Tuning an antibody against a bacterial sulfur carrier protein

A surface that mixes charges, amides and small hydrophobic patches poses an awkward problem: a binder must cover the greasy parts while repaying every polar group it strips of water. The site considered here, on a bacterial molybdopterin synthase sulfur carrier subunit, was such a surface, formed by helices and adjoining loops. All structures and outcomes below were computed with a model rather than measured.

Target: MRIHIKYLVNIRELTGKKQEYVDFPNSSTLKDFADWLQEQYALVLPSRSIMTLLNGKNWNCYPEKIATKVQDGDEIVLFPPISGG

Starting antibody Fv: VH: DVQLQESGPSLVKPSQTLSLTCSVTGDSVTSRPWSWIRKFPGNRLEYMGYVLRSGITRYNPSLKSRISITRDTSKNQYYLDLNSVTTEDTATYYCANLAGSYWGQGTLVTVSA VL: DIVLTQSPATLSVTPGNSVSLSCRASQSVEDNLHWYQQKSHESPRLLIKYASKLESGIPSRFRGRGRGTRFRLSINSVETEDFGMYFCQQRYEDPYTFGGGTKLEIK

Binder residues are marked HC (heavy chain) or LC (light chain), and unmarked residues belong to the target. Numbering runs sequentially along each chain.

At the start, the HC lay against L14 and the stretch from E39 to A42, with HC R53 reaching out to E20. The LC formed salt bridges to K31, D32 and D35, hydrogen-bonded to Q38 and covered V44. Each mutant was made from the running best, initially this design, and compared with it.

HC L52K/S54T underperformed in silico. HC L52 had rested against Y41, while HC S54 only grazed the segment from E13 to G16. The model could not place the mutant reliably. Putting a charge where leucine had met an aromatic ring may have been costly, but the two mutations were not separated.

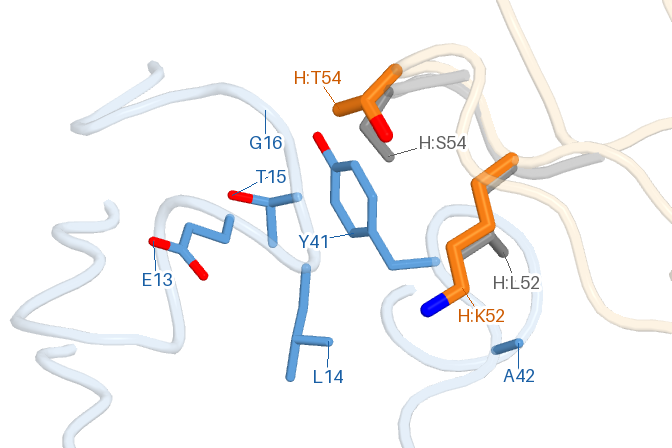
HC L52K/S54T laid onto the earlier design's pose near L14 and Y41, with old side chains gray, new ones orange and target residues blue. Here and below, any dashes link polar atoms that lie close in one sampled model; the text goes by what most predictions agree on, which may be fewer bonds.

HC S31F/R32G lowered the predicted affinity. Both original residues had been at the fringe of Q40, and the mutant had no dependable pose. With so little contact to lose, the cause was unclear, though added bulk and a flexible glycine could each have disturbed the loop.

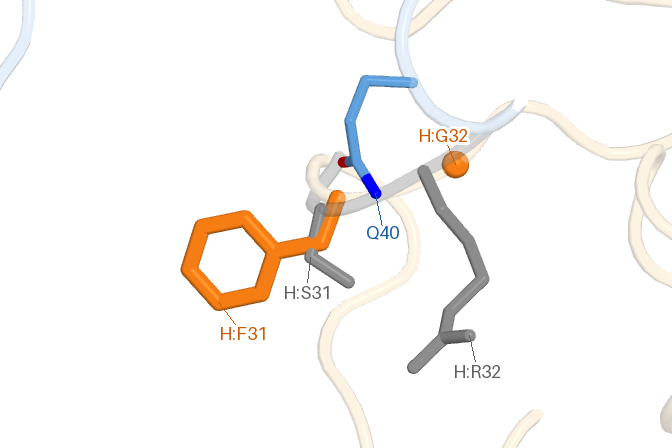
HC S31F/R32G laid onto the earlier design's pose beside Q40.

LC N32R outperformed the starting design in silico and became the running best. The asparagine had hydrogen-bonded to Q38; arginine did so too, and also reached the backbone of L45. HC L52 gained contact with A42, while LC Y50 lost its bond to Q38. The longer reach apparently outweighed an unfavorable approach to the positive K31.

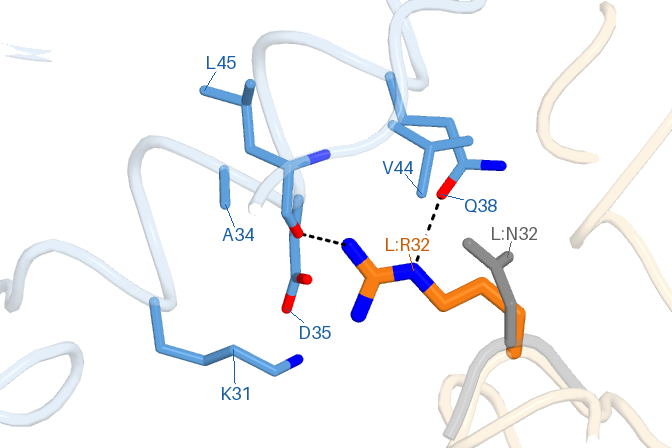
LC N32R among K31, D35, Q38, V44 and L45.

HC P33I with LC Y50R was a much poorer predicted binder. The proline had fitted against E39 and Q40, and the tyrosine had lain over D35, hydrogen-bonding to its backbone and to E39. No trustworthy pose emerged, and with both chains altered at the interface, neither mutation could be singled out.

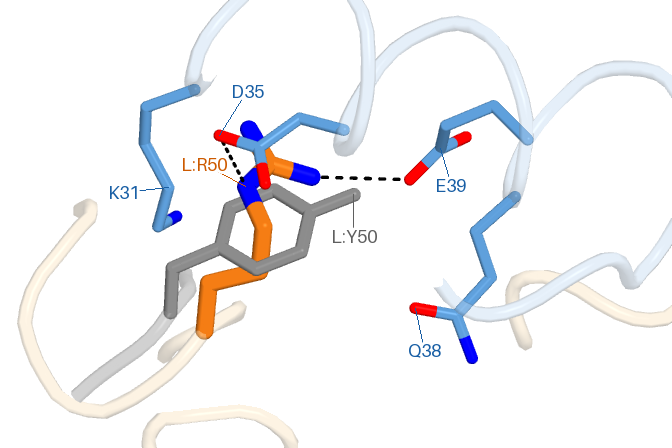
LC Y50R near K31, D35, Q38 and E39.

With HC S54D, predicted affinity fell. The serine had sat lightly against E13, L14, T15 and G16. The mutant's placement was uncertain, but a carboxylate would plausibly be unwelcome near E13 and the backbone carbonyls there.

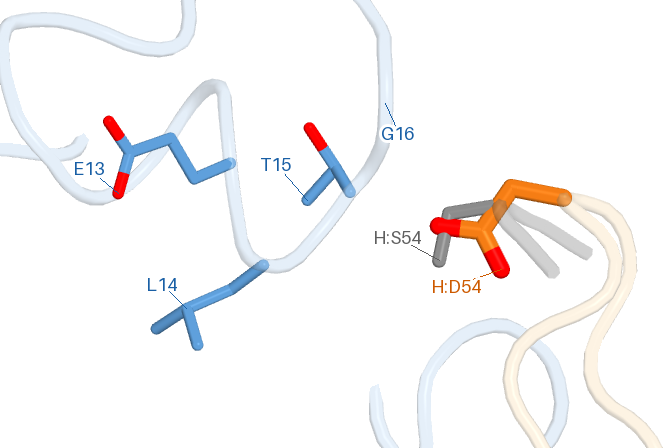
HC S54D beside E13, L14, T15 and G16.

HC S31V with LC Y50R underperformed badly in silico, without a reliable pose. HC S31 had only brushed Q40, whereas LC Y50 had engaged both D35 and E39. The recurrence of LC Y50R in a large loss cast suspicion on it, although it had again come with a second mutation.

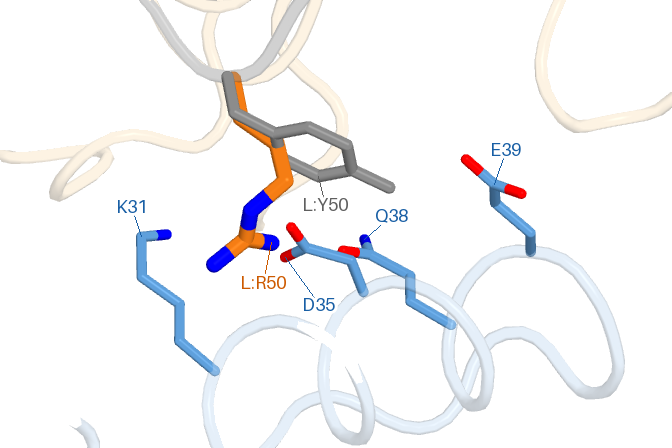
LC Y50R shown with K31, D35, Q38 and E39.

HC R53Q with LC Y92N gave a better predicted binder, and both mutations were carried forward. HC R53 had formed a salt bridge with E20 and bonded to Q40 and Y41, but it also sat close to K17. Glutamine gave up both the bridge and the repulsion, while still leaning on Y41 and bonding to the Q40 backbone. HC S31 gained a backbone hydrogen bond to Q40, and LC N92 largely let go of V44. Relief of charge repulsion was a plausible reason for the gain, though neither mutation was tested alone.

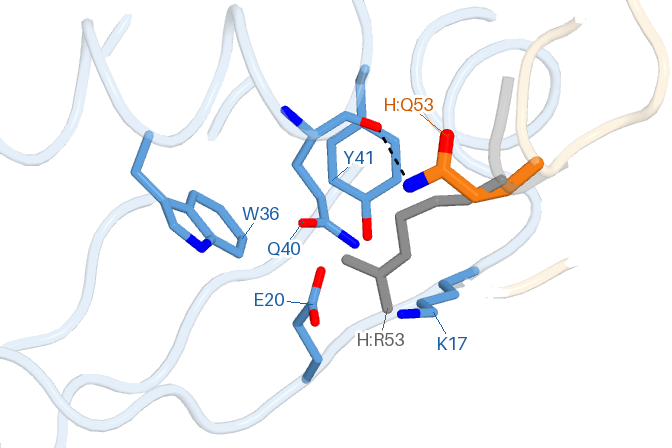
HC R53Q among K17, E20, W36, Q40 and Y41.

Predicted affinity dropped sharply for HC Y50H with LC K49P, which the model could not dock with confidence. HC Y50 had covered A42, and the framework residue LC K49 had been just within reach of E39. A smaller, more polar ring might have covered A42 less well, and proline might have distorted the framework strand.

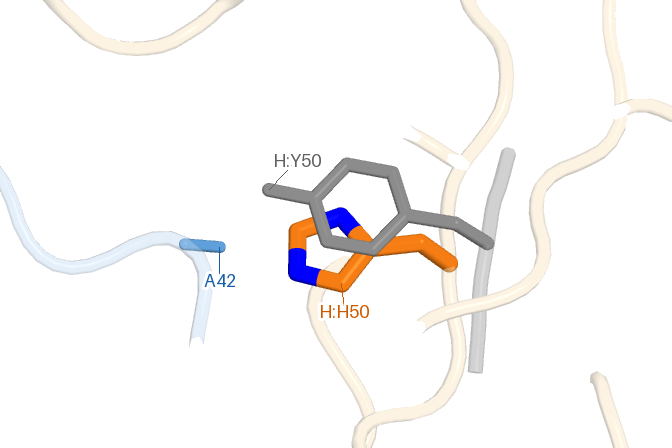
HC Y50H next to A42.

HC S31T with LC Y96K was a poorer predicted binder. Threonine kept the backbone hydrogen bond to Q40, and HC L98 gained contact with A42. LC Y96 had lightly touched Q38 and A42, but lysine found no lasting partner. An unpaired charge in place of the ring seemed the likelier cause.

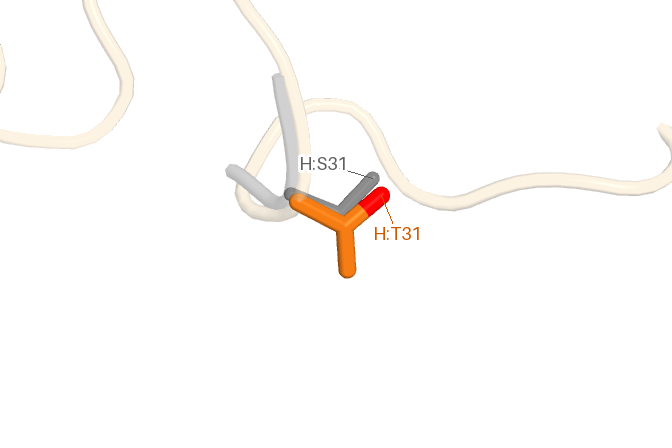
HC S31T, with no target residue close enough to be drawn.

HC L52W underperformed by a wide margin in silico. It replaced the leucine resting on Y41 and left no credible pose. Taken with the earlier lysine mutant, this suggested that the position needed a hydrophobic side chain of moderate size.

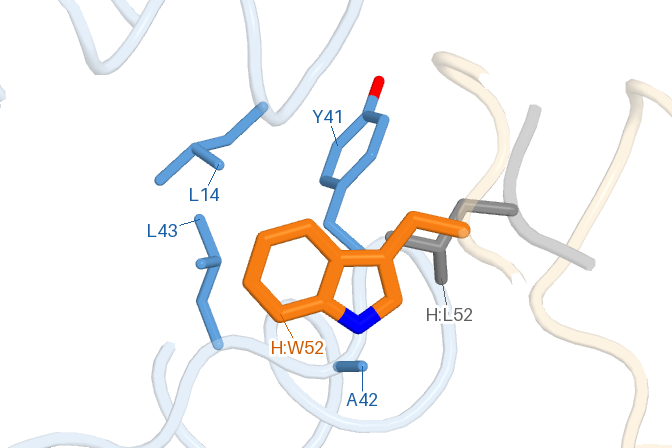
HC L52W near L14, Y41, A42 and L43.

For HC L98I/A99S, predicted affinity was far lower. The contacts changed little: isoleucine settled against A42, which leucine had only skimmed, and serine met E39 as alanine had. HC L52 did lose contact with Y41, but the contacts did not account for so large a drop.

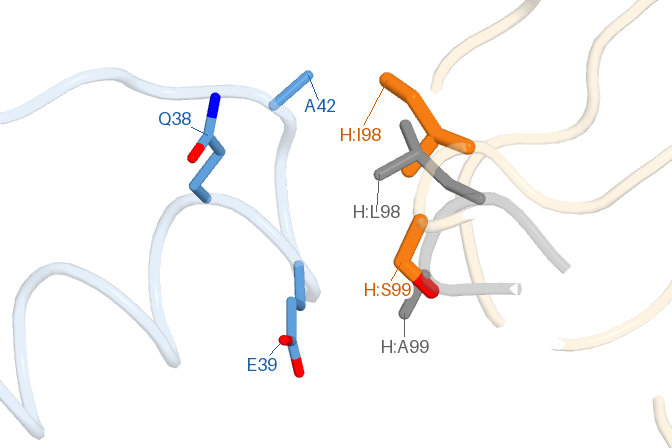
HC L98I/A99S facing Q38, E39 and A42.

LC Y50R on its own underperformed in silico. The tyrosine had lain across D35 and E39, hydrogen-bonding to each. Arginine formed salt bridges with both, but it came close to K31, LC K53 lost its bridges to D32 and D35, and HC S31 lost its bond to Q40. The new charge seemed to compete with an existing one, a reminder that salt bridges must be judged across the whole patch.

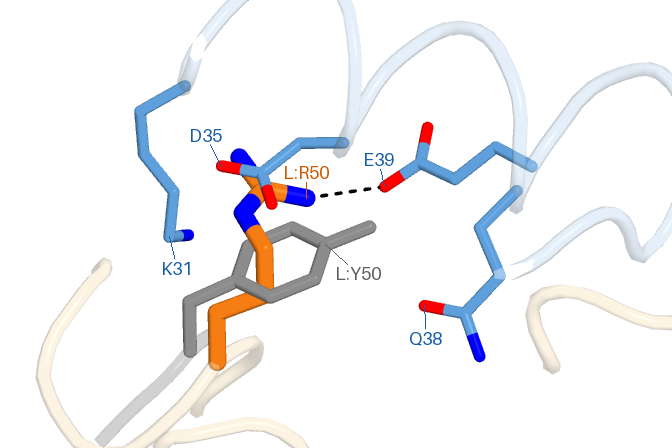
LC Y50R amid K31, D35, Q38 and E39.

HC Y50R with LC N92D made a far poorer predicted binder, with no settled pose. It removed the ring over A42 and put a carboxylate at the edge of V44. Charges beside these nonpolar residues probably cost desolvation with little return, though the share of each was unknown.

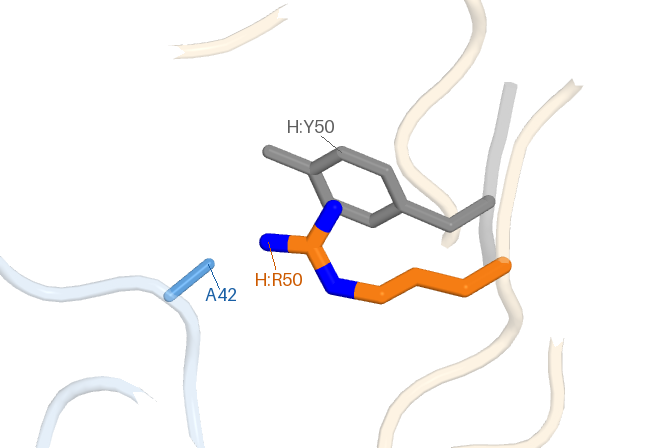
HC Y50R beside A42.

LC Y50H raised the predicted affinity and became the running best. Histidine gave up the tyrosine's bond to the D35 backbone, but still lay against D35 and hydrogen-bonded to E39. LC K49 now formed a salt bridge with E39. The smaller ring may have made room for that lysine without bringing in a full positive charge, as arginine had.

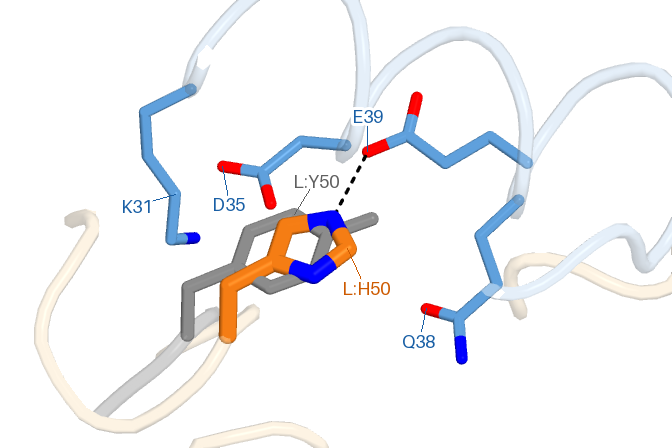
LC Y50H near K31, D35, Q38 and E39.

HC P33W was a much poorer predicted binder. Proline had sat against Q40, and the tryptophan mutant could not be placed with any assurance. The indole was probably too large for the space, in keeping with the earlier mutant that carried isoleucine here.

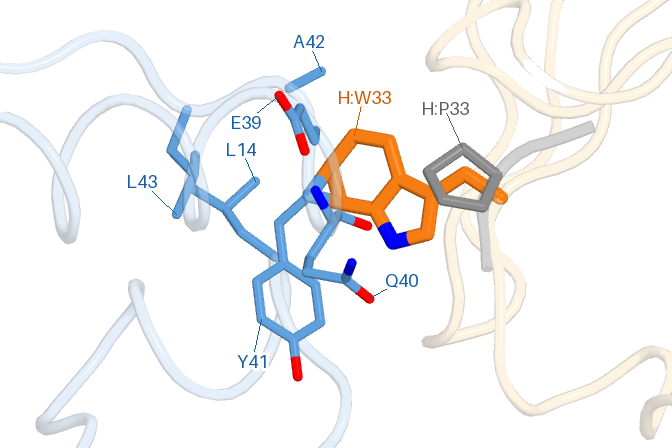
HC P33W with L14 and the stretch from E39 to L43.

HC P33S with LC K49R left predicted affinity about the same, so neither was kept. Serine hydrogen-bonded to the Q40 backbone, and arginine preserved the bridge to E39. HC Q53 gained a bond to K17 and HC L98 met A42, but HC S31 and HC Q53 both lost their bonds to Q40. Gains and losses appeared to cancel.

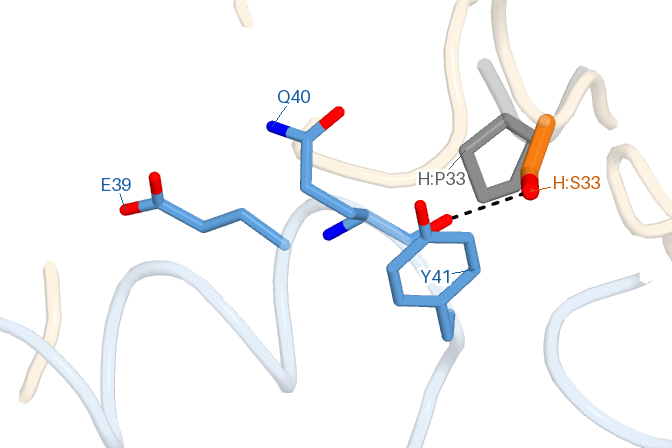
HC P33S beside E39, Q40 and Y41.

HC P33A with LC N92Y outperformed the running best in silico, and both were kept. Alanine made less contact with Q40 than proline had, and the restored tyrosine covered V44 again. HC L98 settled on A42, and LC R32 gained a salt bridge with D35, although it left V44 and approached K31. HC S31 lost its bond to Q40. Better hydrophobic coverage and the new bridge may explain the gain, which could not be divided between the mutations.

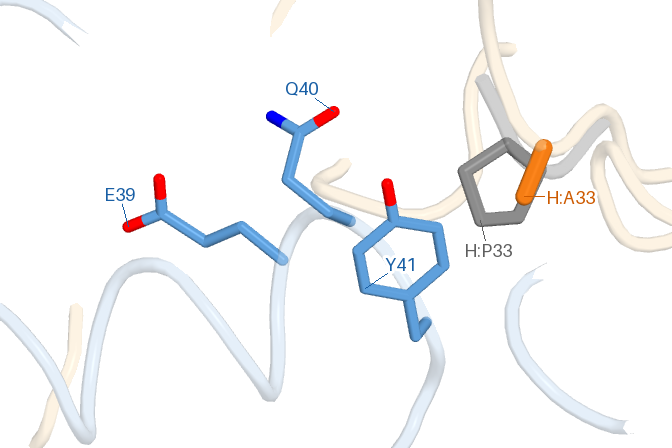
HC P33A near E39, Q40 and Y41.

That mutant was the overall best, a far better predicted binder than the start, with a confidently modelled interface. It differed from the starting design by HC P33A/R53Q and LC N32R/Y50H.

Final design: VH: DVQLQESGPSLVKPSQTLSLTCSVTGDSVTSRAWSWIRKFPGNRLEYMGYVLQSGITRYNPSLKSRISITRDTSKNQYYLDLNSVTTEDTATYYCANLAGSYWGQGTLVTVSA VL: DIVLTQSPATLSVTPGNSVSLSCRASQSVEDRLHWYQQKSHESPRLLIKHASKLESGIPSRFRGRGRGTRFRLSINSVETEDFGMYFCQQRYEDPYTFGGGTKLEIK

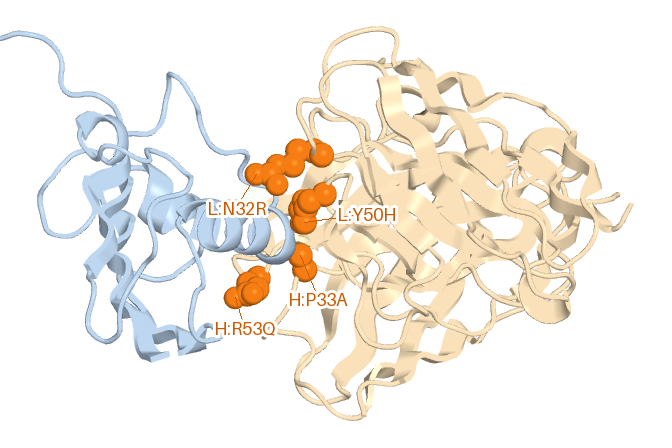
The final complex, with the target pale blue, the binder pale orange and side chains that differ from the start as orange spheres.

On the charged helix, the predictions favored carefully spaced partners: LC K53 for D32 and D35, lysine or perhaps arginine at LC 49 for E39, and LC D31 for K31. Histidine was preferred at LC 50, against D35 and E39. Arginine suited LC 32, where it reached D35 and the L45 backbone, while LC R91 and LC Y96 hydrogen-bonded to Q38.

Over the nonpolar patches, they favored hydrophobic cover: HC L52 and HC I56 on L14, HC L52 on Y41, HC Y50 and HC L98 on A42, and probably LC Y92 on V44. The best design also had small residues at HC 33 and HC 99, neutral glutamine at HC 53 against Y41, and serine at HC 54 bonded to the L14 backbone.

The predictions argued against bulk at HC 33 or HC 52, an acid at HC 54, and arginine at LC 50. Less certainly, since those mutations came in pairs, they also disfavored charges beside Y41, A42 and V44.